The target was a CheY-like receiver domain-containing protein from Deinococcus, possibly a single domain of it: MINLTNVALHDVLLVEDSLADVVLMQEAVQESMPHTRLSVAGHGVDALRFLRREASFEDAPRPDLILLDLNMPLKGGLEVLSDLRDDPELRSIPVLVLSTSDRREDVERAYDLGANTYLVKPRDLPGFFALMQQMNDYWFRSARLPQGNKW

The starting design was a 65-residue minibinder: QKVYFYVDVEEFTDALWQILLYRFEKKGLTEEEYEKRFEKFLKAVEYVKNNSIVELLELFDRFLR

Predicted starting complex, target first:
Amino acid sequence: MINLTNVALHDVLLVEDSLADVVLMQEAVQESMPHTRLSVAGHGVDALRFLRREASFEDAPRPDLILLDLNMPLKGGLEVLSDLRDDPELRSIPVLVLSTSDRREDVERAYDLGANTYLVKPRDLPGFFALMQQMNDYWFRSARLPQGNKW
Amino acid sequence: QKVYFYVDVEEFTDALWQILLYRFEKKGLTEEEYEKRFEKFLKAVEYVKNNSIVELLELFDRFLR
């Protein structure tokens, strides 16, 4: 009998260039977001290719949420936000910005470009656990998503 | 096709250590078992500081088993 408890019900795309933050986030999703498959893109170009199922991403799952790190150099996060807002096929996917900055200008810019929320990155693994638990509770248990919360 | 991430060795080893401590705590290891694994981890970090980040990733994957 196949054990189906490991079947993902939710897909999340993390866009993040820091391997340290990727591994912390992978651990936090594994602990705090049950039945969630985390996909990772290391920069904005691959994120858009993933979302558009282009090139080697032909079989990529469509994410239910995008976690987007703005702590990338000059291009990336904000340009990805703008591209998503302008794409009718993608703009309904909620984008949750994750950044080390709490500067008002950075927060305002992200919301102006279509971010659904702006989260300040935690400093340690317990912080990542807590944040991912909050994200799971709201987005996968309370909120209704455009594509539905289904397999 | 390889995807390249930014790696700061100190940040990455700190992230790995946090994950290892969490998982060691979940497994209920004795203090002796923690010390033994901690010594292995310190040797691995020192090796990587002198050689390569790719080897640290491989070592980390092994410790997470």
């Amino acid at each position: 009998m196949i054990n189906l408890t490991n079947v993902a019900l939710h897909d999340v795309l993390l866009v993040e260039d820091s391997l340290a933050d990727v591994v912390l986030m992978q651990e936090a999703v594994q602990e705090s977001m049950p039945h969630t498959r985390l996909s990772v893109a290391g920069h904005g170009v691959d994120a858009l290719r993933f979302l558009r199922r282009e090139a080697s991403f032909e079989d990529a799952p469509r994410p239910d949420l995008i976690l987007l790190d703005l702590n990338m150099p000059l291009k990336g996060g904000l340009e990805v936000l703008s591209d998503l807002r302008d794409d009718p096929e993608l703009r309904s996917i909620p984008v949750l910005v994750l950044s080390t900055s709490d500067r008002r200008e950075d927060v305002e810019r992200a919301y102006d470009l279509g971010a659904n929320t702006y989260l300040v990155k935690p400093r340690d693994l317990p912080g990542f656990f807590a944040l991912m638990q909050q994200m799971n509770d709201y987005w996968f248990r309370s909120a209704r998503l455009p594509q539905g919360n289904k397999w | 096709q390889k995807v390249y991430f930014y790696v700061d060795v100190e940040e990455f080893t700190d992230a790995l250590w946090q994950i290892l401590l969490y998982r060691f705590e979940k497994k209920g290891l004795t203090e002796e078992e923690y010390e033994k694994r901690f010594e292995k981890f310190l040797k691995a970090v020192e090796y990587v500081k002198n050689n390569s980040i790719v080897e640290l990733l491989e070592l980390f994957d092994r410790f997470l088993r």

The site centered on a hydrophobic stretch of target helix with acidic residues at both ends. In a binder loop, Phe5 lay against target Asp17, Leu19, Val22, Val40 and Gly42, with Tyr6 and Val7 alongside. The binder's first helix covered target Ala20, Val23 and Leu24, reached Leu125 and Phe129, and formed salt bridges from its own Arg23 and Lys26 to target Glu27 and Glu31, respectively. All structures and effects described here were computed, and none was confirmed by experiment.

Step 1 changed binder valine 3 to proline, glutamate 11 to aspartate and arginine 23 to histidine. This was predicted to be neutral relative to the reference, meaning the best design so far, which only an improvement could replace. His23 traded the salt bridge with target Glu27 for a hydrogen bond and packing, while binder Leu16 gained contact with target Val23, perhaps compensating.

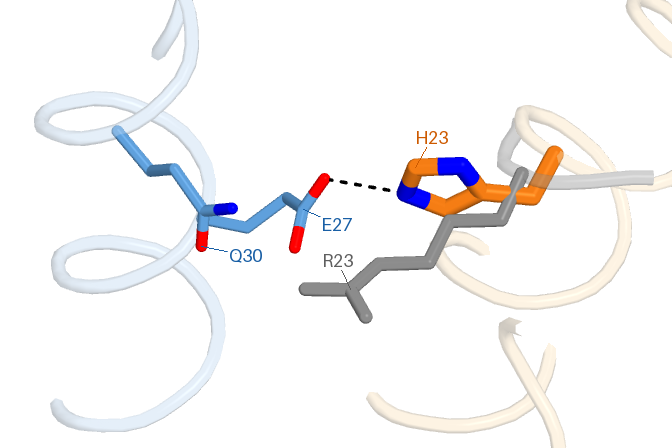
Arginine 23 to histidine, with the old side chain gray, the new one orange, and target Glu27 and Gln30 blue. The close-ups each come from a single predicted structure, whose polar contacts are dashed; a bond that most other predictions lack is treated as absent in the text.

In step 2, isoleucine 19 to valine, tyrosine 22 to histidine and tyrosine 47 to glycine were together predicted to be harmless, though no improvement. The shorter Val19 lost target Val23 and Leu24, but binder Leu16 and Gln18 picked them up. His22 preserved tyrosine's hydrogen bond to target Glu31, and position 47 lay outside the interface.

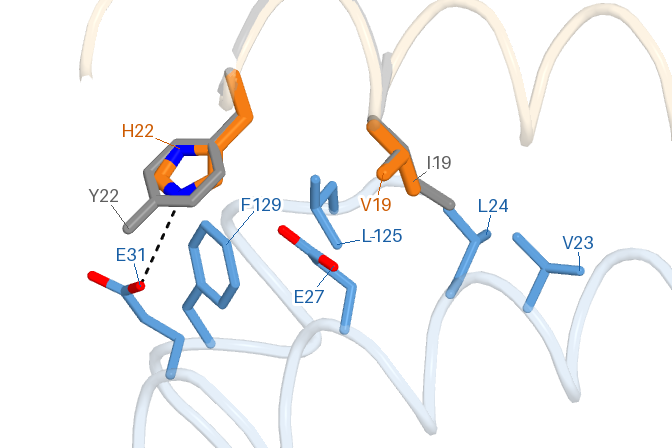
Tyrosine 22 to histidine and isoleucine 19 to valine, near target Val23, Leu24, Glu27 and Glu31.

Step 3, alanine 15 to proline, was computed to be highly unfavorable. Alanine had nestled against target Ala20 and Leu24, whereas the variant could not be placed reliably. Proline lacks the backbone amide hydrogen that a helix uses, so it probably distorted the contact helix.

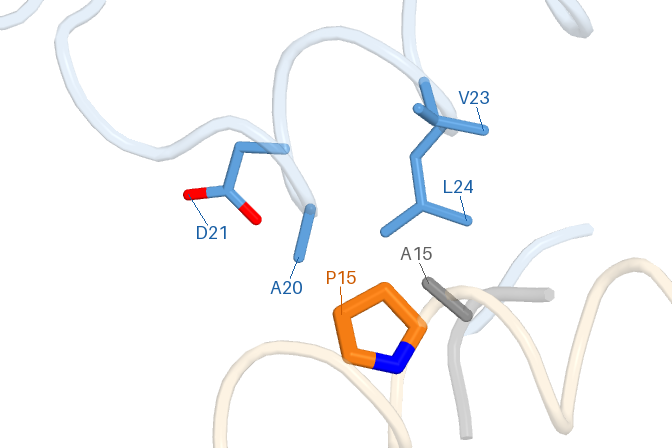
Alanine 15 to proline, beside target Ala20, Asp21, Val23 and Leu24.

Step 4 combined tyrosine 6 to tryptophan, phenylalanine 12 to asparagine and isoleucine 19 to leucine, and was predicted to be strongly deleterious. No dependable pose emerged. Phe12 had covered target Leu19, Ala20 and Val23, a poor setting for polar asparagine, although the other mutations may share the blame.

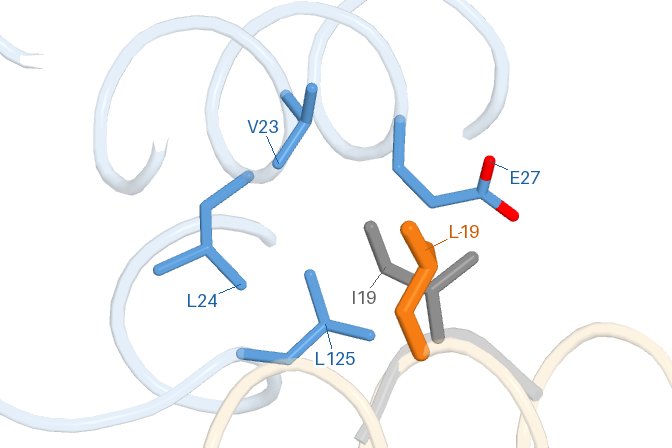
Isoleucine 19 to leucine, overlaid on the reference pose near target Val23, Leu24 and Glu27.

Step 5 changed phenylalanine 12 to leucine, tyrosine 22 to histidine and aspartate 61 to glutamate. The set was predicted to be beneficial and became the reference. Leu12 still covered target Leu19 and Ala20, while His22 kept the hydrogen bond to target Glu31 and the packing against Leu125 and Phe129. Glu61 made no lasting contact. Smaller side chains of related character may have fitted more easily, but no mutation was isolated.

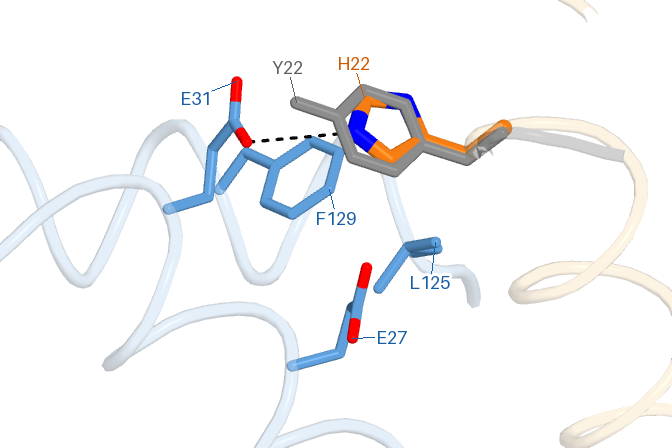
Tyrosine 22 to histidine, among target Glu27, Glu31, Leu125 and Phe129.

In step 6, isoleucine 19 to lysine, histidine 22 to valine and arginine 23 to histidine were predicted to be very harmful. The binder's placement became uncertain. Plausibly, a charge was unwelcome beside target Val23 and Leu24, and losing the ring against Phe129 and the salt bridge to Glu27 added to the cost.

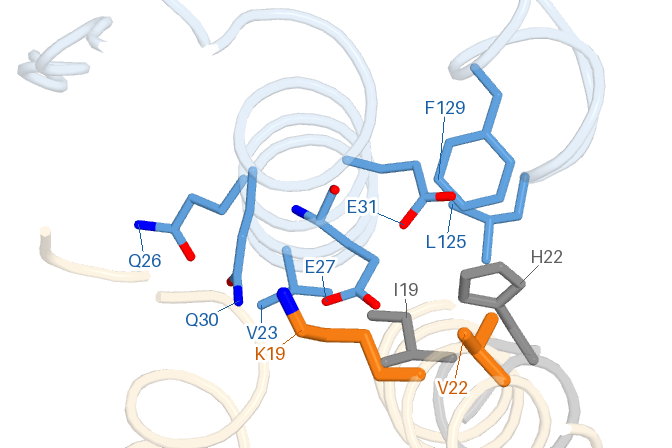
Isoleucine 19 to lysine and histidine 22 to valine, overlaid on the reference pose near target Val23, Glu27, Glu31 and Phe129.

Leucine 12 to lysine, alone in step 7, was computed to be strongly unfavorable and gave no trustworthy complex. Leucine had rested on target Leu19 and Ala20. Burying a charge strips away its surrounding water, and this nonpolar patch presumably offered nothing in return.

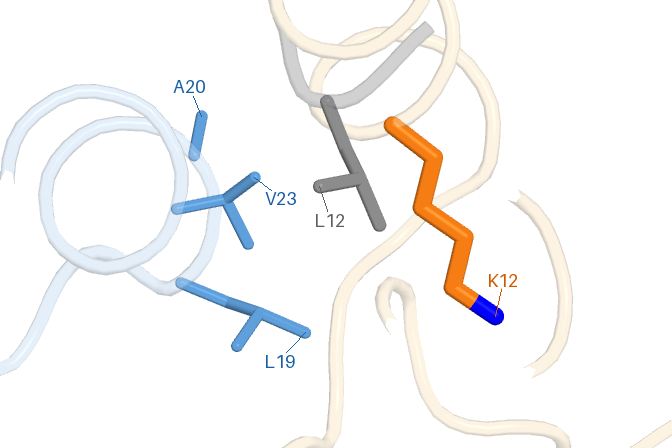
Leucine 12 to lysine, facing target Leu19, Ala20 and Val23.

Step 8 changed isoleucine 19 to arginine, which was predicted to be severely deleterious. Although target Glu27 offered an opposite charge nearby, no reliable pose formed. Isoleucine's other partners, target Val23 and Leu24, seem to have mattered more to the chemistry this position tolerated.

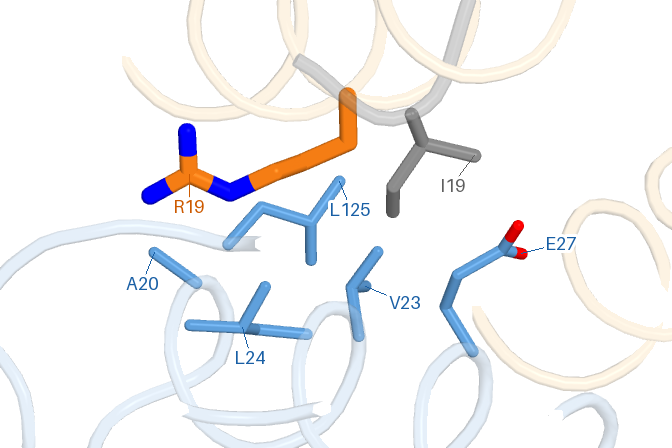
Isoleucine 19 to arginine, near target Val23, Leu24 and Glu27.

Step 9 brought tyrosine 6 to glutamate, glutamine 18 to alanine and isoleucine 19 to tryptophan, with a large harmful effect predicted. The pose was unresolved, leaving several possible causes. Glutamate might have repelled target Asp17, alanine could not reproduce glutamine's hydrogen bond to the target Leu125 backbone, and tryptophan may have been too bulky.

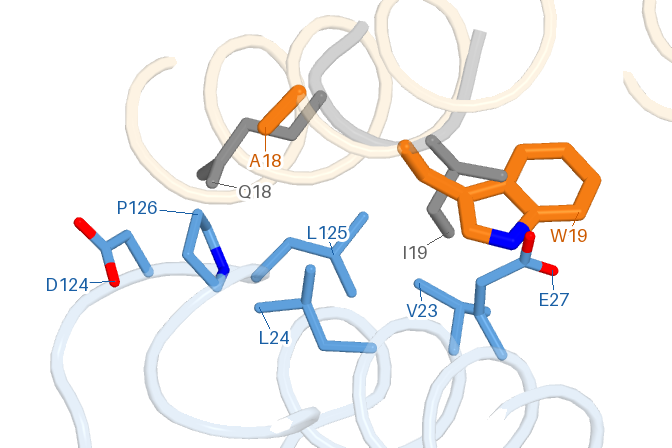
Isoleucine 19 to tryptophan and glutamine 18 to alanine, overlaid on the reference pose near target Val23, Leu24, Asp124 and Leu125.

Step 10, leucine 16 to isoleucine, was predicted to be helpful and was carried forward. Both isomers only grazed target Val23. A hydrogen bond appeared elsewhere, between binder Gln1 and target Ser56, but the local contacts did not explain the gain.

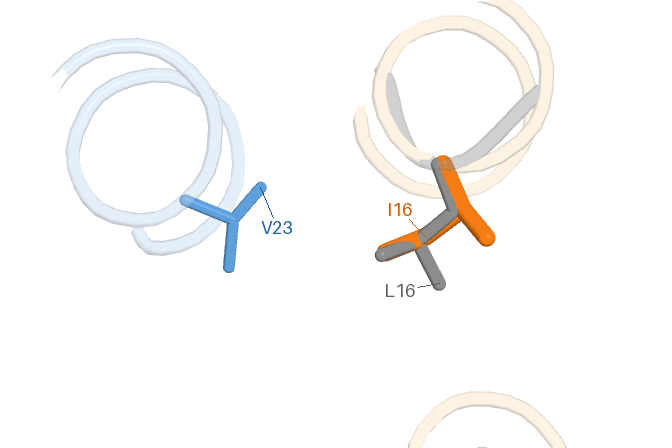
Leucine 16 to isoleucine, beside target Val23.

Step 11 joined isoleucine 19 to valine, threonine 30 to serine and tyrosine 47 to lysine, and was computed to be highly unfavorable. Val19 again lost target Val23 and Leu24, while binder Gln1 and Tyr4 let go of target Ser56 and His43. Positions 30 and 47 lay off the interface. Because valine had been tolerated in step 2, its lost packing was not a sufficient explanation.

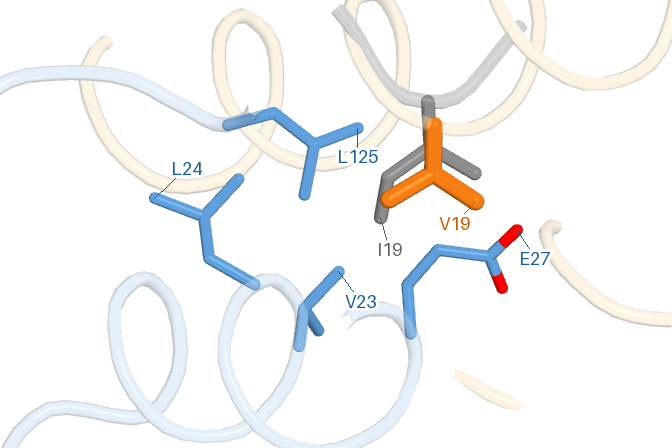
Isoleucine 19 to valine, near target Val23, Leu24, Glu27 and Leu125.

In step 12, tyrosine 4 to aspartate, phenylalanine 24 to tyrosine and arginine 37 to lysine were computed to be favorable, and all entered the reference. Asp4 gave up tyrosine's packing against target His43, the bond from binder Gln1 to target Ser56 disappeared, and neither Tyr24 nor Lys37 steadily touched the target. The contacts left the gain unexplained, but suggested that those peripheral interactions were dispensable.

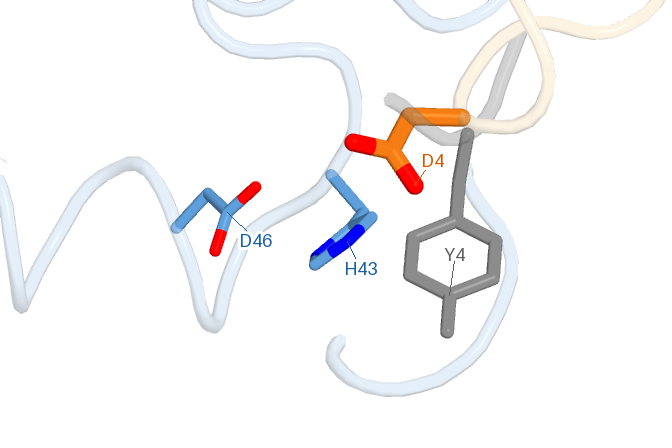
Tyrosine 4 to aspartate, near target His43 and Asp46.

Step 13 changed tyrosine 6 to serine, glutamate 31 to aspartate and serine 52 to asparagine. The combination was predicted to be deleterious. Ser6 retained the backbone hydrogen bonds to target Asp17 and Leu19 and added bonding to Asp17, while the other positions stayed out of contact. The loss had no evident interface cause, and extra hydrogen bonds did not guarantee improvement.

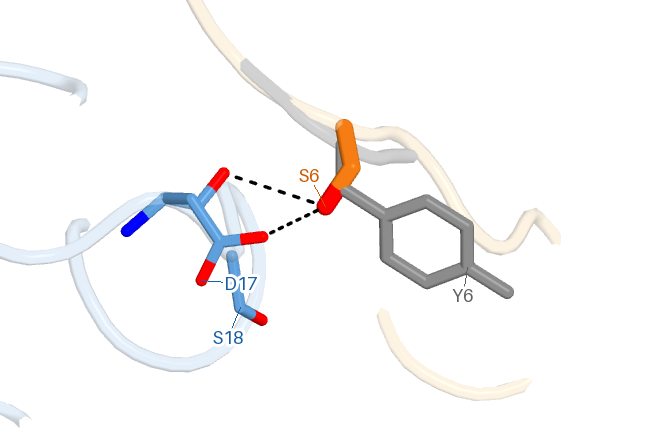
Tyrosine 6 to serine, beside target Asp17 and Ser18.

For step 14, valine 7 to isoleucine, isoleucine 19 to glutamine and arginine 23 to glycine were predicted to be very harmful. No convincing arrangement was found. Glutamine brought a polar group to the position facing target Val23 and Leu24, while glycine removed the charge paired with target Glu27 and may have loosened the helix.

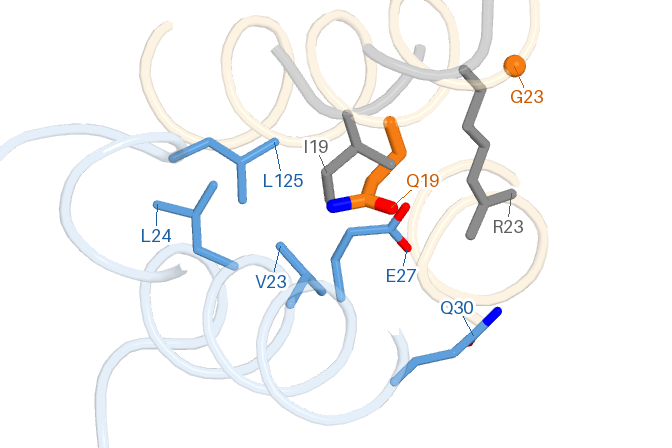
Isoleucine 19 to glutamine and arginine 23 to glycine, overlaid on the reference pose near target Val23, Leu24, Glu27 and Gln30.

Step 15 made aspartate 4 to methionine, valine 7 to alanine and leucine 12 to phenylalanine mutations, together computed to be strongly unfavorable. Ala7 no longer reached target Leu19, and binder Phe5 lost that residue too. Phe12 touched target Leu19 and Val23 but not Ala20, and Met4 found no partner. Uncovering target Leu19 was a plausible cause, though inseparable from the other changes.

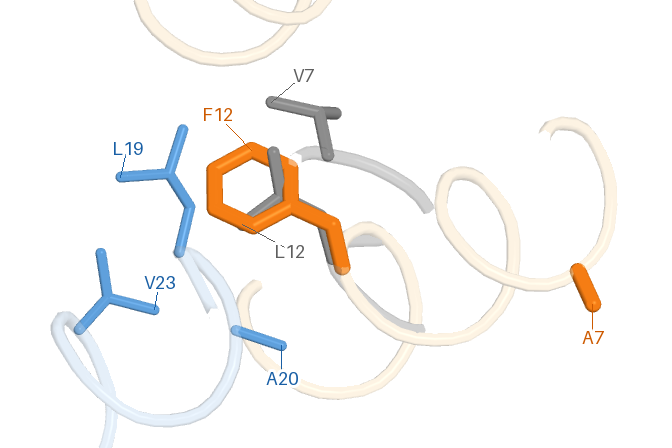
Leucine 12 to phenylalanine and valine 7 to alanine, around target Leu19, Ala20 and Val23.

Step 16 combined tyrosine 6 to alanine, histidine 22 to arginine and leucine 57 to proline, and was predicted to be severely deleterious. Ala6 kept the backbone bonds, and Arg22 added a salt bridge to target Glu31 while still lying against Leu125 and Phe129. However, binder Ile19 lost target Leu24. Proline may have disrupted the binder's third helix, where leucine had only brushed target Leu19, or the Tyr6 ring may have been missed.

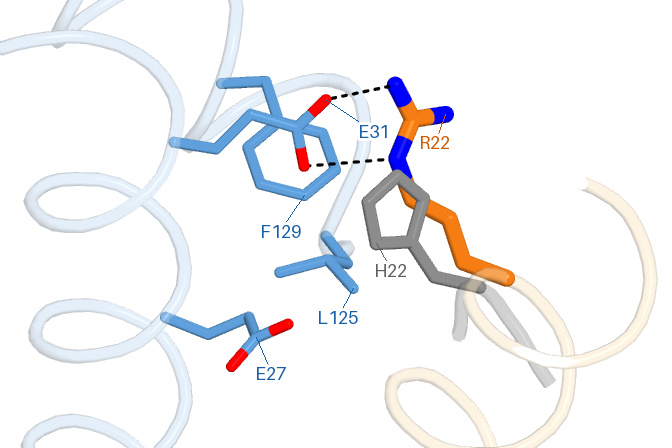
Histidine 22 to arginine, among target Glu27, Glu31, Leu125 and Phe129.

Step 17 tested isoleucine 19 to valine alone. It was predicted to be neutral, so the reference kept isoleucine. Valine held target Glu27 but lost Val23 and Leu24, with binder Gln18 taking up the latter. This suggests that the decline in step 11 involved the accompanying mutations or the different background.

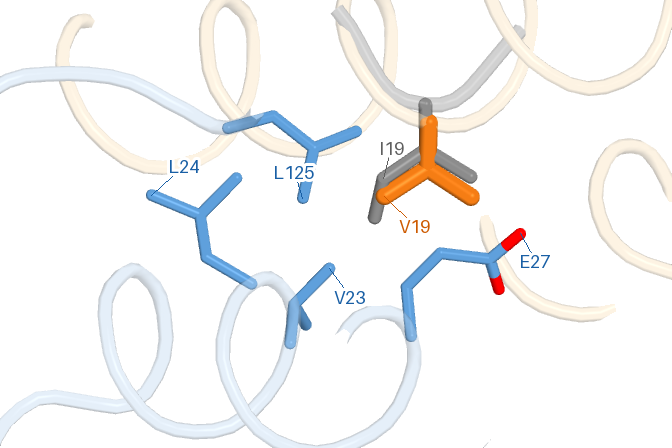
Isoleucine 19 to valine, facing target Val23, Leu24, Glu27 and Leu125.

The best design overall came from step 12: QKVDFYVDVEELTDAIWQILLHRYEKKGLTEEEYEKKFEKFLKAVEYVKNNSIVELLELFERFLR

It carried tyrosine 4 to aspartate, phenylalanine 12 to leucine, leucine 16 to isoleucine, tyrosine 22 to histidine, phenylalanine 24 to tyrosine, arginine 37 to lysine and aspartate 61 to glutamate. Its interface was modelled with confidence and computed to be far more favorable than the starting one.

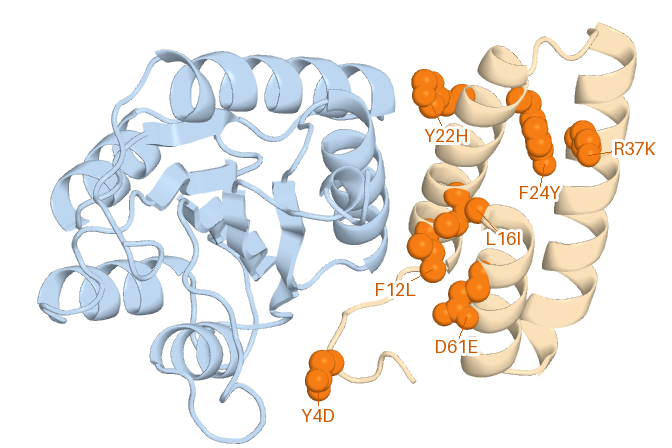
The final complex, with the target pale blue, the binder pale orange and the mutated side chains as orange spheres.

The predictions favored a binder that covered target Leu19, Ala20, Val23 and Leu24 with nonpolar side chains: aromatic Phe5, aliphatic Val7 and Leu12, small Ala15, and isoleucine or valine at position 19. Binder position 6 paired with the target through its backbone, yet every variant lacking its tyrosine fared worse, always alongside other mutations. Farther along, the favored design used Gln18 to hydrogen-bond the target Leu125 backbone, a ring at position 22 against target Leu125 and Phe129, and positive Arg23 and Lys26 opposite target Glu27 and Glu31, although histidine at 23 was tolerated in one combination. The clearest things to avoid were positive charge at binder positions 12 and 19 and proline at 15. Combined mutations also cast doubt on other polar residues at 12 and 19, a bulky residue at 19, a shortened side chain at 7 and proline in the third helix.